An arginine on a helix, just ahead of a short loop of glutamate, serine and glycine, marks the site studied here on glutathione transferase from Acrobeloides nanus. The rest of the site is largely helical and rich in charged side chains. The binder is an antibody Fv, numbered sequentially along each chain. Everything said about binding is inferred from predicted structures, with neither structures nor outcomes measured.

The target sequence, possibly one domain of the protein, is: MVLAGCSEEDKETCFKEKFMPAVEKTFPVLIRYLRESESGFFFKSGVSWVDFFIANKVLSLNGFHPELFEKYNELKEHCDRVHSLPQLKNYLEKREKTPF

The starting design is: VH: EVQLQESGPSLVKPSQTLSLTCSVTGDSITIFYESWIRKFPGNKLEYMGYIDSRGDTYYHPSLKSRISITRDTSKNQYYLQLNSVTTEDTATYYCARMQNFYWGQGTSVTVSS VL: DIVLTQSPATLSVTPGDSVSLSCRASQSVEEYLHWYQQKSHESPRLLIKYADILRSGIPSRFSGSGSGTDFTLSINSVETEDFGMYFCQQNKNLPLTFGGGTKLEIK

In silico complex, binder last:
């Protein structure tokens, strides 16, 4: 989980009480931006830095809490779209192999 | 500007395979899901299936035994094959990117002896 | 499959009239309902996405409303270029499905 500052003993409570309210406030706004941009990315002109930032966060969250993306599937679809970009594919193939 | 364009035969005989090409310009077919849709006489629209950004496919259950959607990323084209056609497959066929709501112009296909 | 039922099948109107077209889903599609216009020998043209978002370049006389199972496309003061077929389409579940259409024709 990406919840910094939570103790190991309180991770479930921290997720429910701190992280989920932020998700419920933020993710609908992101989805509205995607719907309005018409490009499949956050800007009308196409892919930009914000797409990579958001897609990386969604990738991490989907790894730990895939159930979130039944409700927020449009963000999962956006994440898949960004990670299918040719320029990102070349970068991922070039970087050093790591256990992460 | 992204454009989708269908090409292929306008007449196919029963029991043969219908093969269509969608040529995409403006961006890569590996970014979005790419679909085939057809419109029957009488204005009924039917979603046929897609090929996703990774090359995996979804097919409408009623077509699953006869349909194949493939792509050639080097040509930026994707393809429809529909086997064992009958006169009931007579329709206008569209390629479409439903995630952006982009449609090709459509190509009319008649299945007739 | 989610069935979309459009009514009426045909609307006959005079330019300047305001009209509403109905689309009913057999189960909830939430806001995942889109409206298209299709004129003879043309491809479908998106008007409204996600129930109520007007696509860029579409005249503001078009609007959409509804959620769940009941949806409405409204045209305020119909113009001569608006005559043609109108379809709703859902993408909540696979397969994607379309309504049977409403023909908007001149009276």
């Amino acid at each position: 989980m990406v919840l910094a500052g939570c103790s190991e003993e309180d991770k479930e409570t921290c997720f429910k009480e701190k992280f989920m309210p932020a998700v419920e406030k933020t993710f609908p706004v992101l989805i509205r931006y995607l719907r309005e941009s018409e490009s499949g990315f956050f800007f009308k002109s196409g892919v930009s830095w914000v797409d990579f930032f958001i897609a990386n966060k969604v990738l991490s969250l989907n790894g730990f809490h895939p159930e979130l993306f039944e409700k927020y599937n449009e963000l999962k679809e956006h994440c898949d779209r960004v990670h299918s970009l040719p320029q990102l594919k070349n970068y991922l193939e070039k970087r050093e192999k790591t256990p992460f | 500007e992204v454009q989708l364009q269908e090409s292929g035969p306008s007449l196919v005989k029963p029991s043969q395979t219908l093969s269509l090409t969608c040529s995409v310009t403006g961006d890569s077919i590996t970014i979005f899901y790419e679909s085939w849709i057809r419109k029957f006489p009488g204005n009924k629209l039917e979603y046929m299936g897609y090929i996703d950004s990774r090359g995996d496919t979804y097919y409408h259950p009623s077509l699953k035994s006869r349909i194949s959607i493939t792509r050639d990323t080097s040509k930026n084209q994707y393809y429809l094959q529909l086997n064992s056609v009958t006169t009931e497959d007579t329709a206008t066929y569209y390629c479409a990117r439903m995630q952006n709501f982009y449609w090709g112009q459509g190509t009319s296909v008649t299945v007739s002896s | 499959d989610i069935v979309l039922t459009q009514s009426p099948a045909t609307l006959s109107v005079t330019p300047g009239d305001s009209v509403s077209l109905s689309c009913r889903a057999s189960q909830s599609v939430e806001e995942y309902l889109h409206w298209y216009q299709q004129k003879s020998h043309e491809s479908p043209r998106l008007l409204i996405k996600y129930a109520d978002i007007l696509r860029s370049g579409i005249p503001s006389r078009f609007s959409g409303s509804g959620s769940g199972t009941d949806f409405t496309l409204s045209i305020n003061s119909v113009e001569t270029e608006d005559f043609g077929m109108y379809f709703c389409q859902q993408n909540k579940n696979l397969p994607l499905t379309f309504g049977g259409g409403t023909k908007l024709e001149i009276k």

That arginine, the target's R35, is initially met by light-chain E31, Y50 and I53. Light-chain K49 and S56 engage the target's loop at E38, and light-chain Y32 hydrogen-bonds to its E74. Heavy-chain I31 and F32 lie against the target's R81, while heavy-chain S53 hydrogen-bonds to its S84. Each step mutates the best design so far and is judged against it.

The first step, K to W at light-chain position 49, gives a far poorer predicted binder. This framework lysine forms a salt bridge with the target's E38 and a hydrogen bond to the backbone of R35. Tryptophan is bulky and uncharged, so it cannot replace the salt bridge. The variant has no reliably modelled complex, which leaves this explanation an inference.

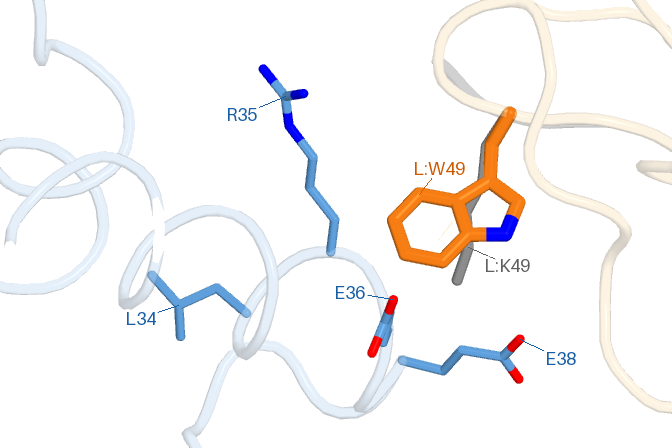
Light-chain K to W at position 49, laid onto the earlier pose near the target's R35 and E38, with the old side chain gray, the new one orange and target residues blue. In every panel, a dashed line is a polar contact in that particular model; only those that persist from model to model count as bonds in the text.

Combining N to H at heavy-chain position 100 with L to V at light-chain position 54 is strongly disfavored by the calculation. The asparagine, in CDR-H3, only grazes the target's loop from E38 to G40, and the leucine, in CDR-L2, only grazes E38. The variant cannot be placed with confidence. Such faint contacts do not explain the result, and neither mutation can be singled out.

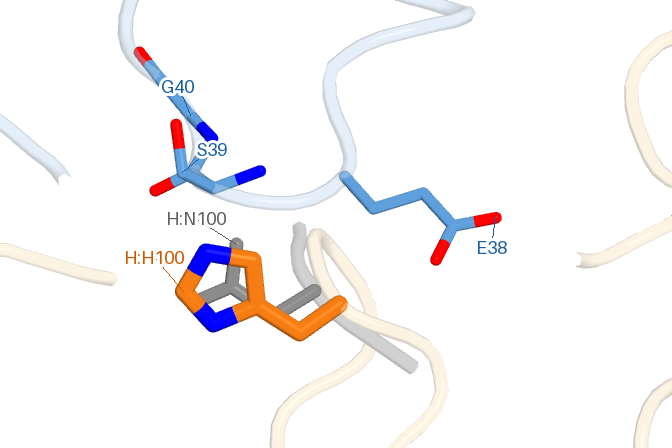
Heavy-chain N to H at position 100, beside the target's E38, S39 and G40.

With I to L at heavy-chain position 31, predicted binding stays about the same. Both residues, in CDR-H1, rest on the target's R81 and L85, but leucine also reaches S84 and makes a backbone hydrogen bond to R81. Heavy-chain Q99 gains a hydrogen bond to the target's E77, while heavy-chain S53 loses its bond to S84 and light-chain Y32 its packing on E74. Gains and losses may cancel, and the starting design is retained.

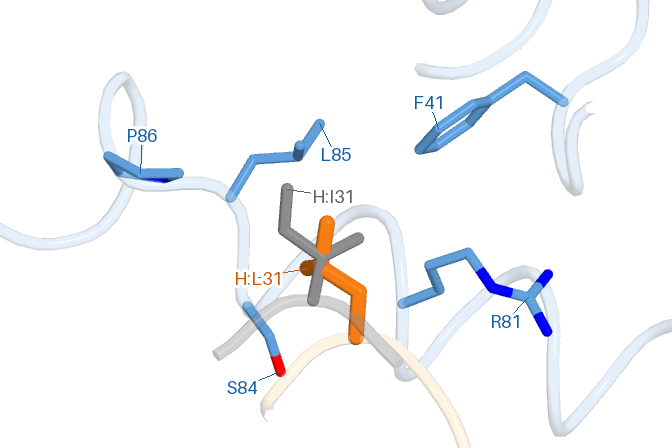
Heavy-chain I to L at position 31, near the target's R81, S84 and L85.

The next step pairs N to L at heavy-chain position 100 with Y to E at light-chain position 50, and the calculation disfavors it heavily. No dependable pose emerges. Leucine offers the target's loop no polar group, and glutamate removes an aromatic ring from R35 while bringing negative charge near the target's E74. Either could be responsible.

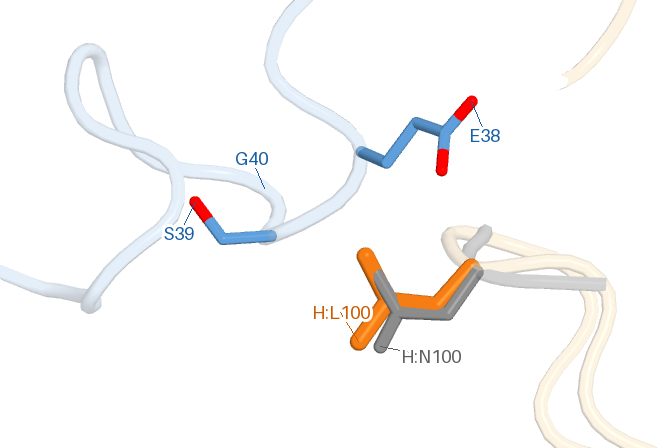
Heavy-chain N to L at position 100, laid onto the earlier pose by the target's E38, S39 and G40.

Mutating N to Q at heavy-chain position 100 yields a better predicted binder. Glutamine carries the same amide one methylene further out, and where asparagine hardly meets the target's loop, it hydrogen-bonds to the backbone of E38 and S39. The extra reach is the likely benefit. Heavy-chain Q99 also gains a bond to the target's E77, although light-chain Y32 stops packing against E74. This becomes the best design so far.

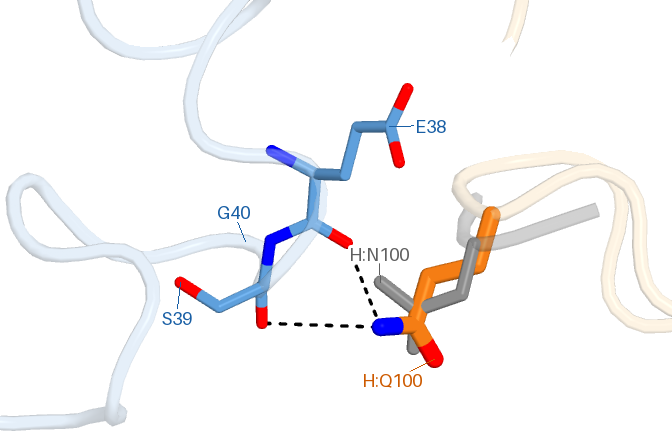
Heavy-chain N to Q at position 100, alongside the target's E38, S39 and G40.

A much poorer predicted binder results from F to T at heavy-chain position 32. The CDR-H1 phenylalanine lies against the target's G40 and R81, spanning loop and helix. Glycine leaves its backbone exposed to a flat ring, and threonine is probably too small to cover that surface. The binding arrangement becomes uncertain, and phenylalanine stays.

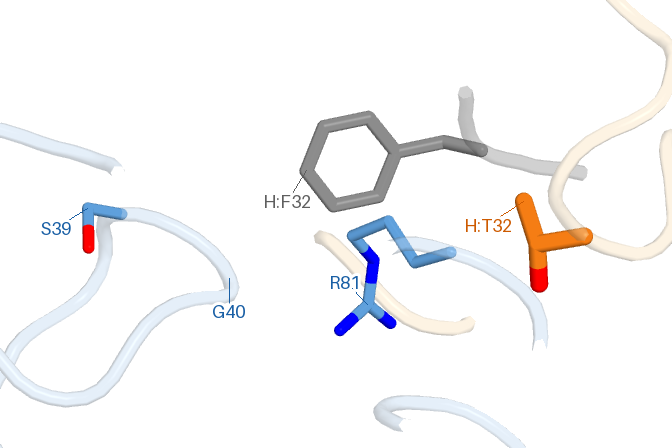
Heavy-chain F to T at position 32, near the target's S39, G40 and R81.

The calculation favors S to T at heavy-chain position 53, in CDR-H2. Threonine preserves the hydroxyl and its hydrogen bond to the target's S84, adding only a methyl group. Elsewhere, light-chain Y50 gains packing against the target's E74, and heavy-chain R54 loses both a salt bridge with D80 and an unfavorable proximity to K76. These mixed changes offer no clear cause. The threonine is carried forward with heavy-chain Q100.

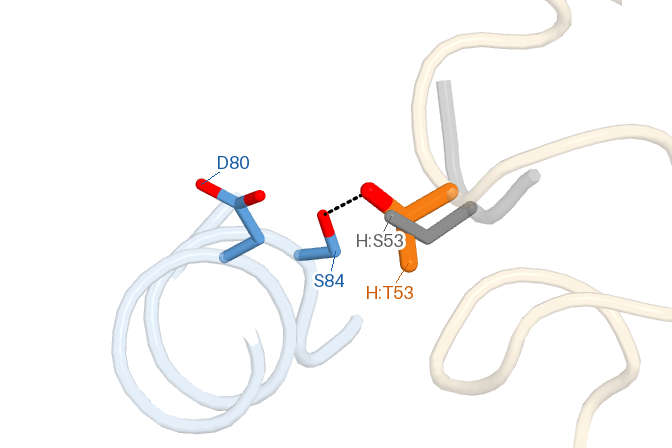
Heavy-chain S to T at position 53, near the target's D80 and S84.

Replacing K with Y at light-chain position 49 is sharply disfavored by the calculation. The lysine's salt bridge to the target's E38 and backbone bond to R35 give way to a complex too uncertain to interpret. Tyrosine can donate a hydrogen bond, yet fares as tryptophan does, suggesting that the position needs positive charge, a slender side chain, or both.

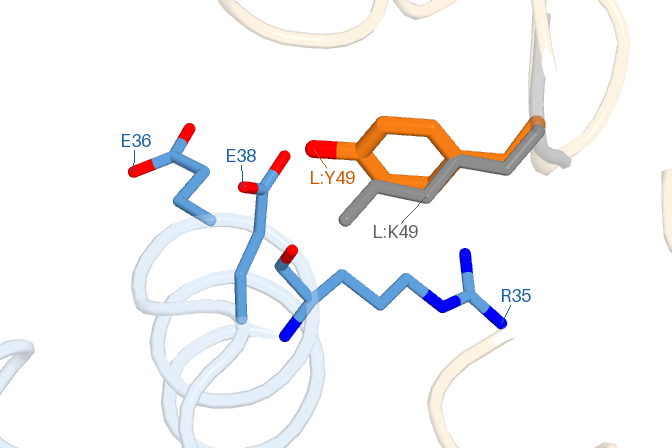
Light-chain K to Y at position 49, laid onto the earlier pose near the target's R35 and E38.

Changing Q to N at heavy-chain position 99 makes a poorer predicted binder. The CDR-H3 glutamine hydrogen-bonds to the target's E77, whereas the shorter asparagine only brushes E77 and R81. Heavy-chain T53 also loses its bond to the target's S84, and light-chain S56 gains one to K44. The shorter amide seems to fit less well, and glutamine is kept.

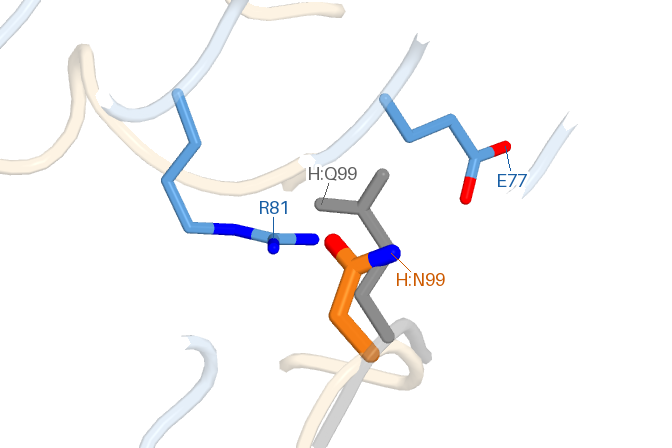
Heavy-chain Q to N at position 99, facing the target's E77 and R81.

Together, I to L at heavy-chain position 31 and I to L at light-chain position 53 are favored by the calculation. In the best design so far, the heavy-chain isoleucine contacts the target's S84 and L85; leucine adds packing and a backbone hydrogen bond at R81. The light-chain leucine rests on R35 as its predecessor does, and heavy-chain T53 loses its bond to S84. Because the heavy-chain mutation alone is neutral in an earlier background and the light-chain one is never isolated, credit belongs to the pair. Both are carried forward.

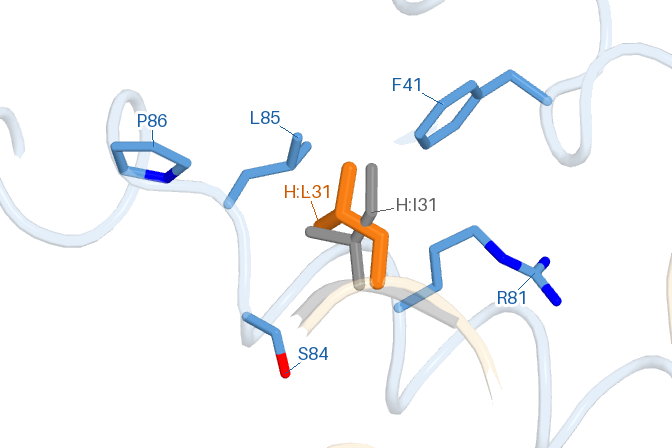
Heavy-chain I to L at position 31, against the target's R81, S84 and L85.

The variant with T to W at heavy-chain position 30 and Q to H at heavy-chain position 100 is a poorer predicted binder. Tryptophan covers the target's S84 and P86, where threonine scarcely touches S84. Histidine packs against E38 and S39, exchanging glutamine's backbone bond at E38 for one at G40. Heavy-chain Y102 and light-chain R55 gain polar contacts with E38, but heavy-chain Q99 loses E77, heavy-chain L31 loses S84, and heavy-chain F32 shifts from G40 to S39. The larger rings may displace useful contacts, though their effects cannot be separated.

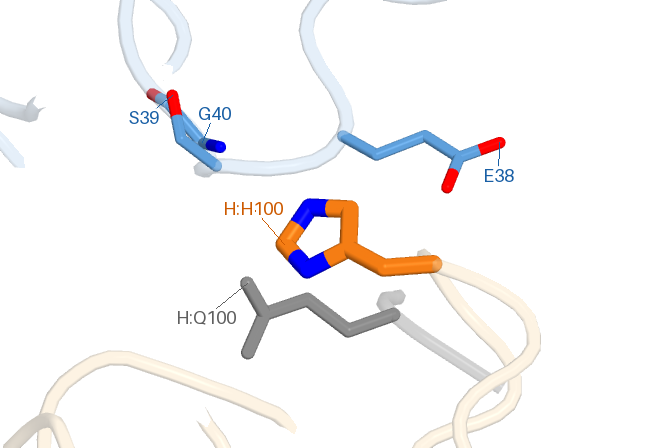
Heavy-chain Q to H at position 100, next to the target's E38, S39 and G40.

The calculation disfavors L to W at heavy-chain position 31 combined with E to D at light-chain position 31. Tryptophan keeps the backbone bond to the target's R81 and the contact with L85, but no longer packs against R81 or S84. Aspartate keeps the salt bridge to R35 without glutamate's packing. Heavy-chain T30 gains a backbone bond to S84, and light-chain Y50 loses a hydrogen bond to E74. Looser packing at either mutated position could account for the decline.

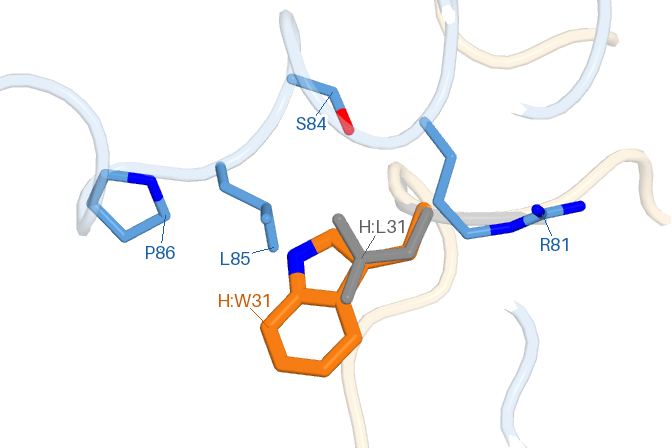
Heavy-chain L to W at position 31, near the target's R81, S84 and L85.

Predicted binding is far poorer after Q to E at heavy-chain position 99. Glutamate has nearly the shape of glutamine but cannot ordinarily donate a hydrogen bond to the target's E77, and it now presses negative charge against that carboxylate. It does form a salt bridge with R81, which apparently fails to offset the repulsion and the lost bond.

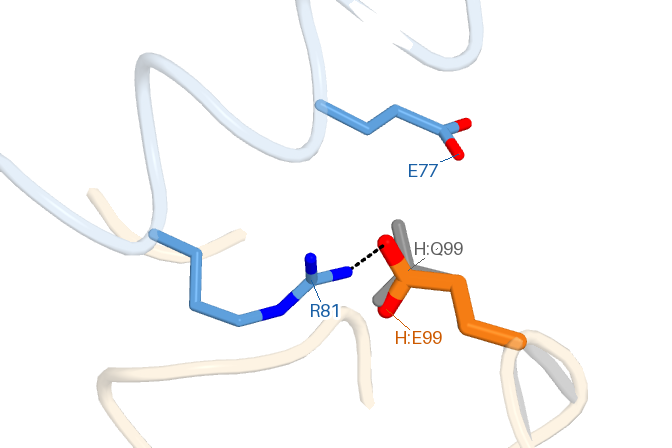
Heavy-chain Q to E at position 99, by the target's E77 and R81.

For Y to L at light-chain position 50, the calculation is strongly unfavorable. The CDR-L2 tyrosine lies against the target's R35 and E74 and hydrogen-bonds to the latter. Leucine has neither the ring nor the hydroxyl, and the variant finds no trustworthy placement. Hydrophobic character alone seems insufficient here.

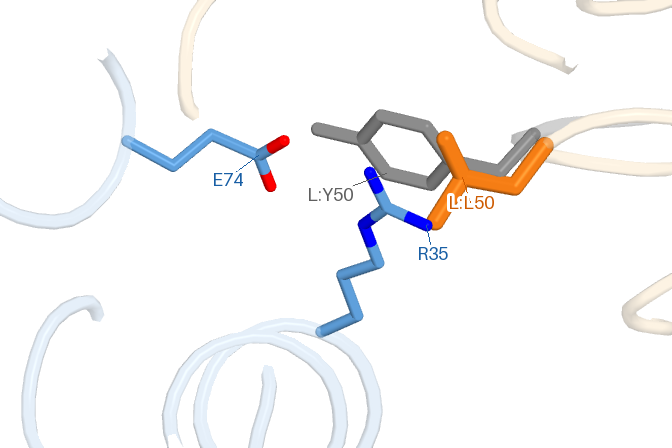
Light-chain Y to L at position 50, laid onto the earlier pose near the target's R35 and E74.

A step joining R to K at heavy-chain position 54 and Q to N at heavy-chain position 99 produces a poorer predicted binder. The arginine, which in the best design so far again forms a salt bridge with the target's D80, becomes a lysine that loses this bridge yet remains near the like-charged K76. Asparagine keeps the bond to E77 this time, so loss of that bond is not the explanation. Since asparagine is also disfavored alone, the lysine's share is uncertain.

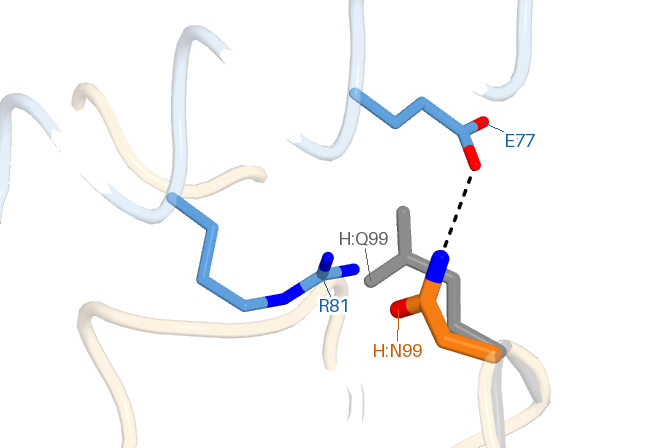
Heavy-chain Q to N at position 99, near the target's E77 and R81.

The best design overall carries heavy-chain L31, T53 and Q100 with light-chain L53. It is a far better predicted binder than the starting design, although its modelled interface is only moderately confident.

Its sequence is: VH: EVQLQESGPSLVKPSQTLSLTCSVTGDSITLFYESWIRKFPGNKLEYMGYIDTRGDTYYHPSLKSRISITRDTSKNQYYLQLNSVTTEDTATYYCARMQQFYWGQGTSVTVSS VL: DIVLTQSPATLSVTPGDSVSLSCRASQSVEEYLHWYQQKSHESPRLLIKYADLLRSGIPSRFSGSGSGTDFTLSINSVETEDFGMYFCQQNKNLPLTFGGGTKLEIK

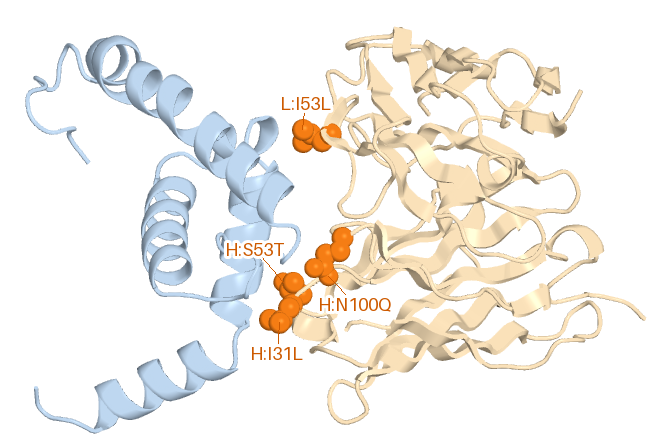
The final complex, with the target pale blue, the binder pale orange and side chains that differ from the start as orange spheres.

For this target, the predictions favor lysine at light-chain 49 facing E38, tyrosine at light-chain 50 across R35 and E74, and phenylalanine at heavy-chain 32 over G40 and R81. They favor long, neutral amides at heavy-chain 99 and 100, reaching E77 and the loop backbone, and threonine over serine at heavy-chain 53. With less certainty, since the evidence comes from paired mutations, they favor leucines at heavy-chain 31 and light-chain 53, glutamate at light-chain 31 for R35, and arginine at heavy-chain 54 for D80. They weigh against aromatic replacements for light-chain K49, removing the rings of light-chain Y50 or heavy-chain F32, shortening heavy-chain Q99, and placing negative charge beside the target's E77.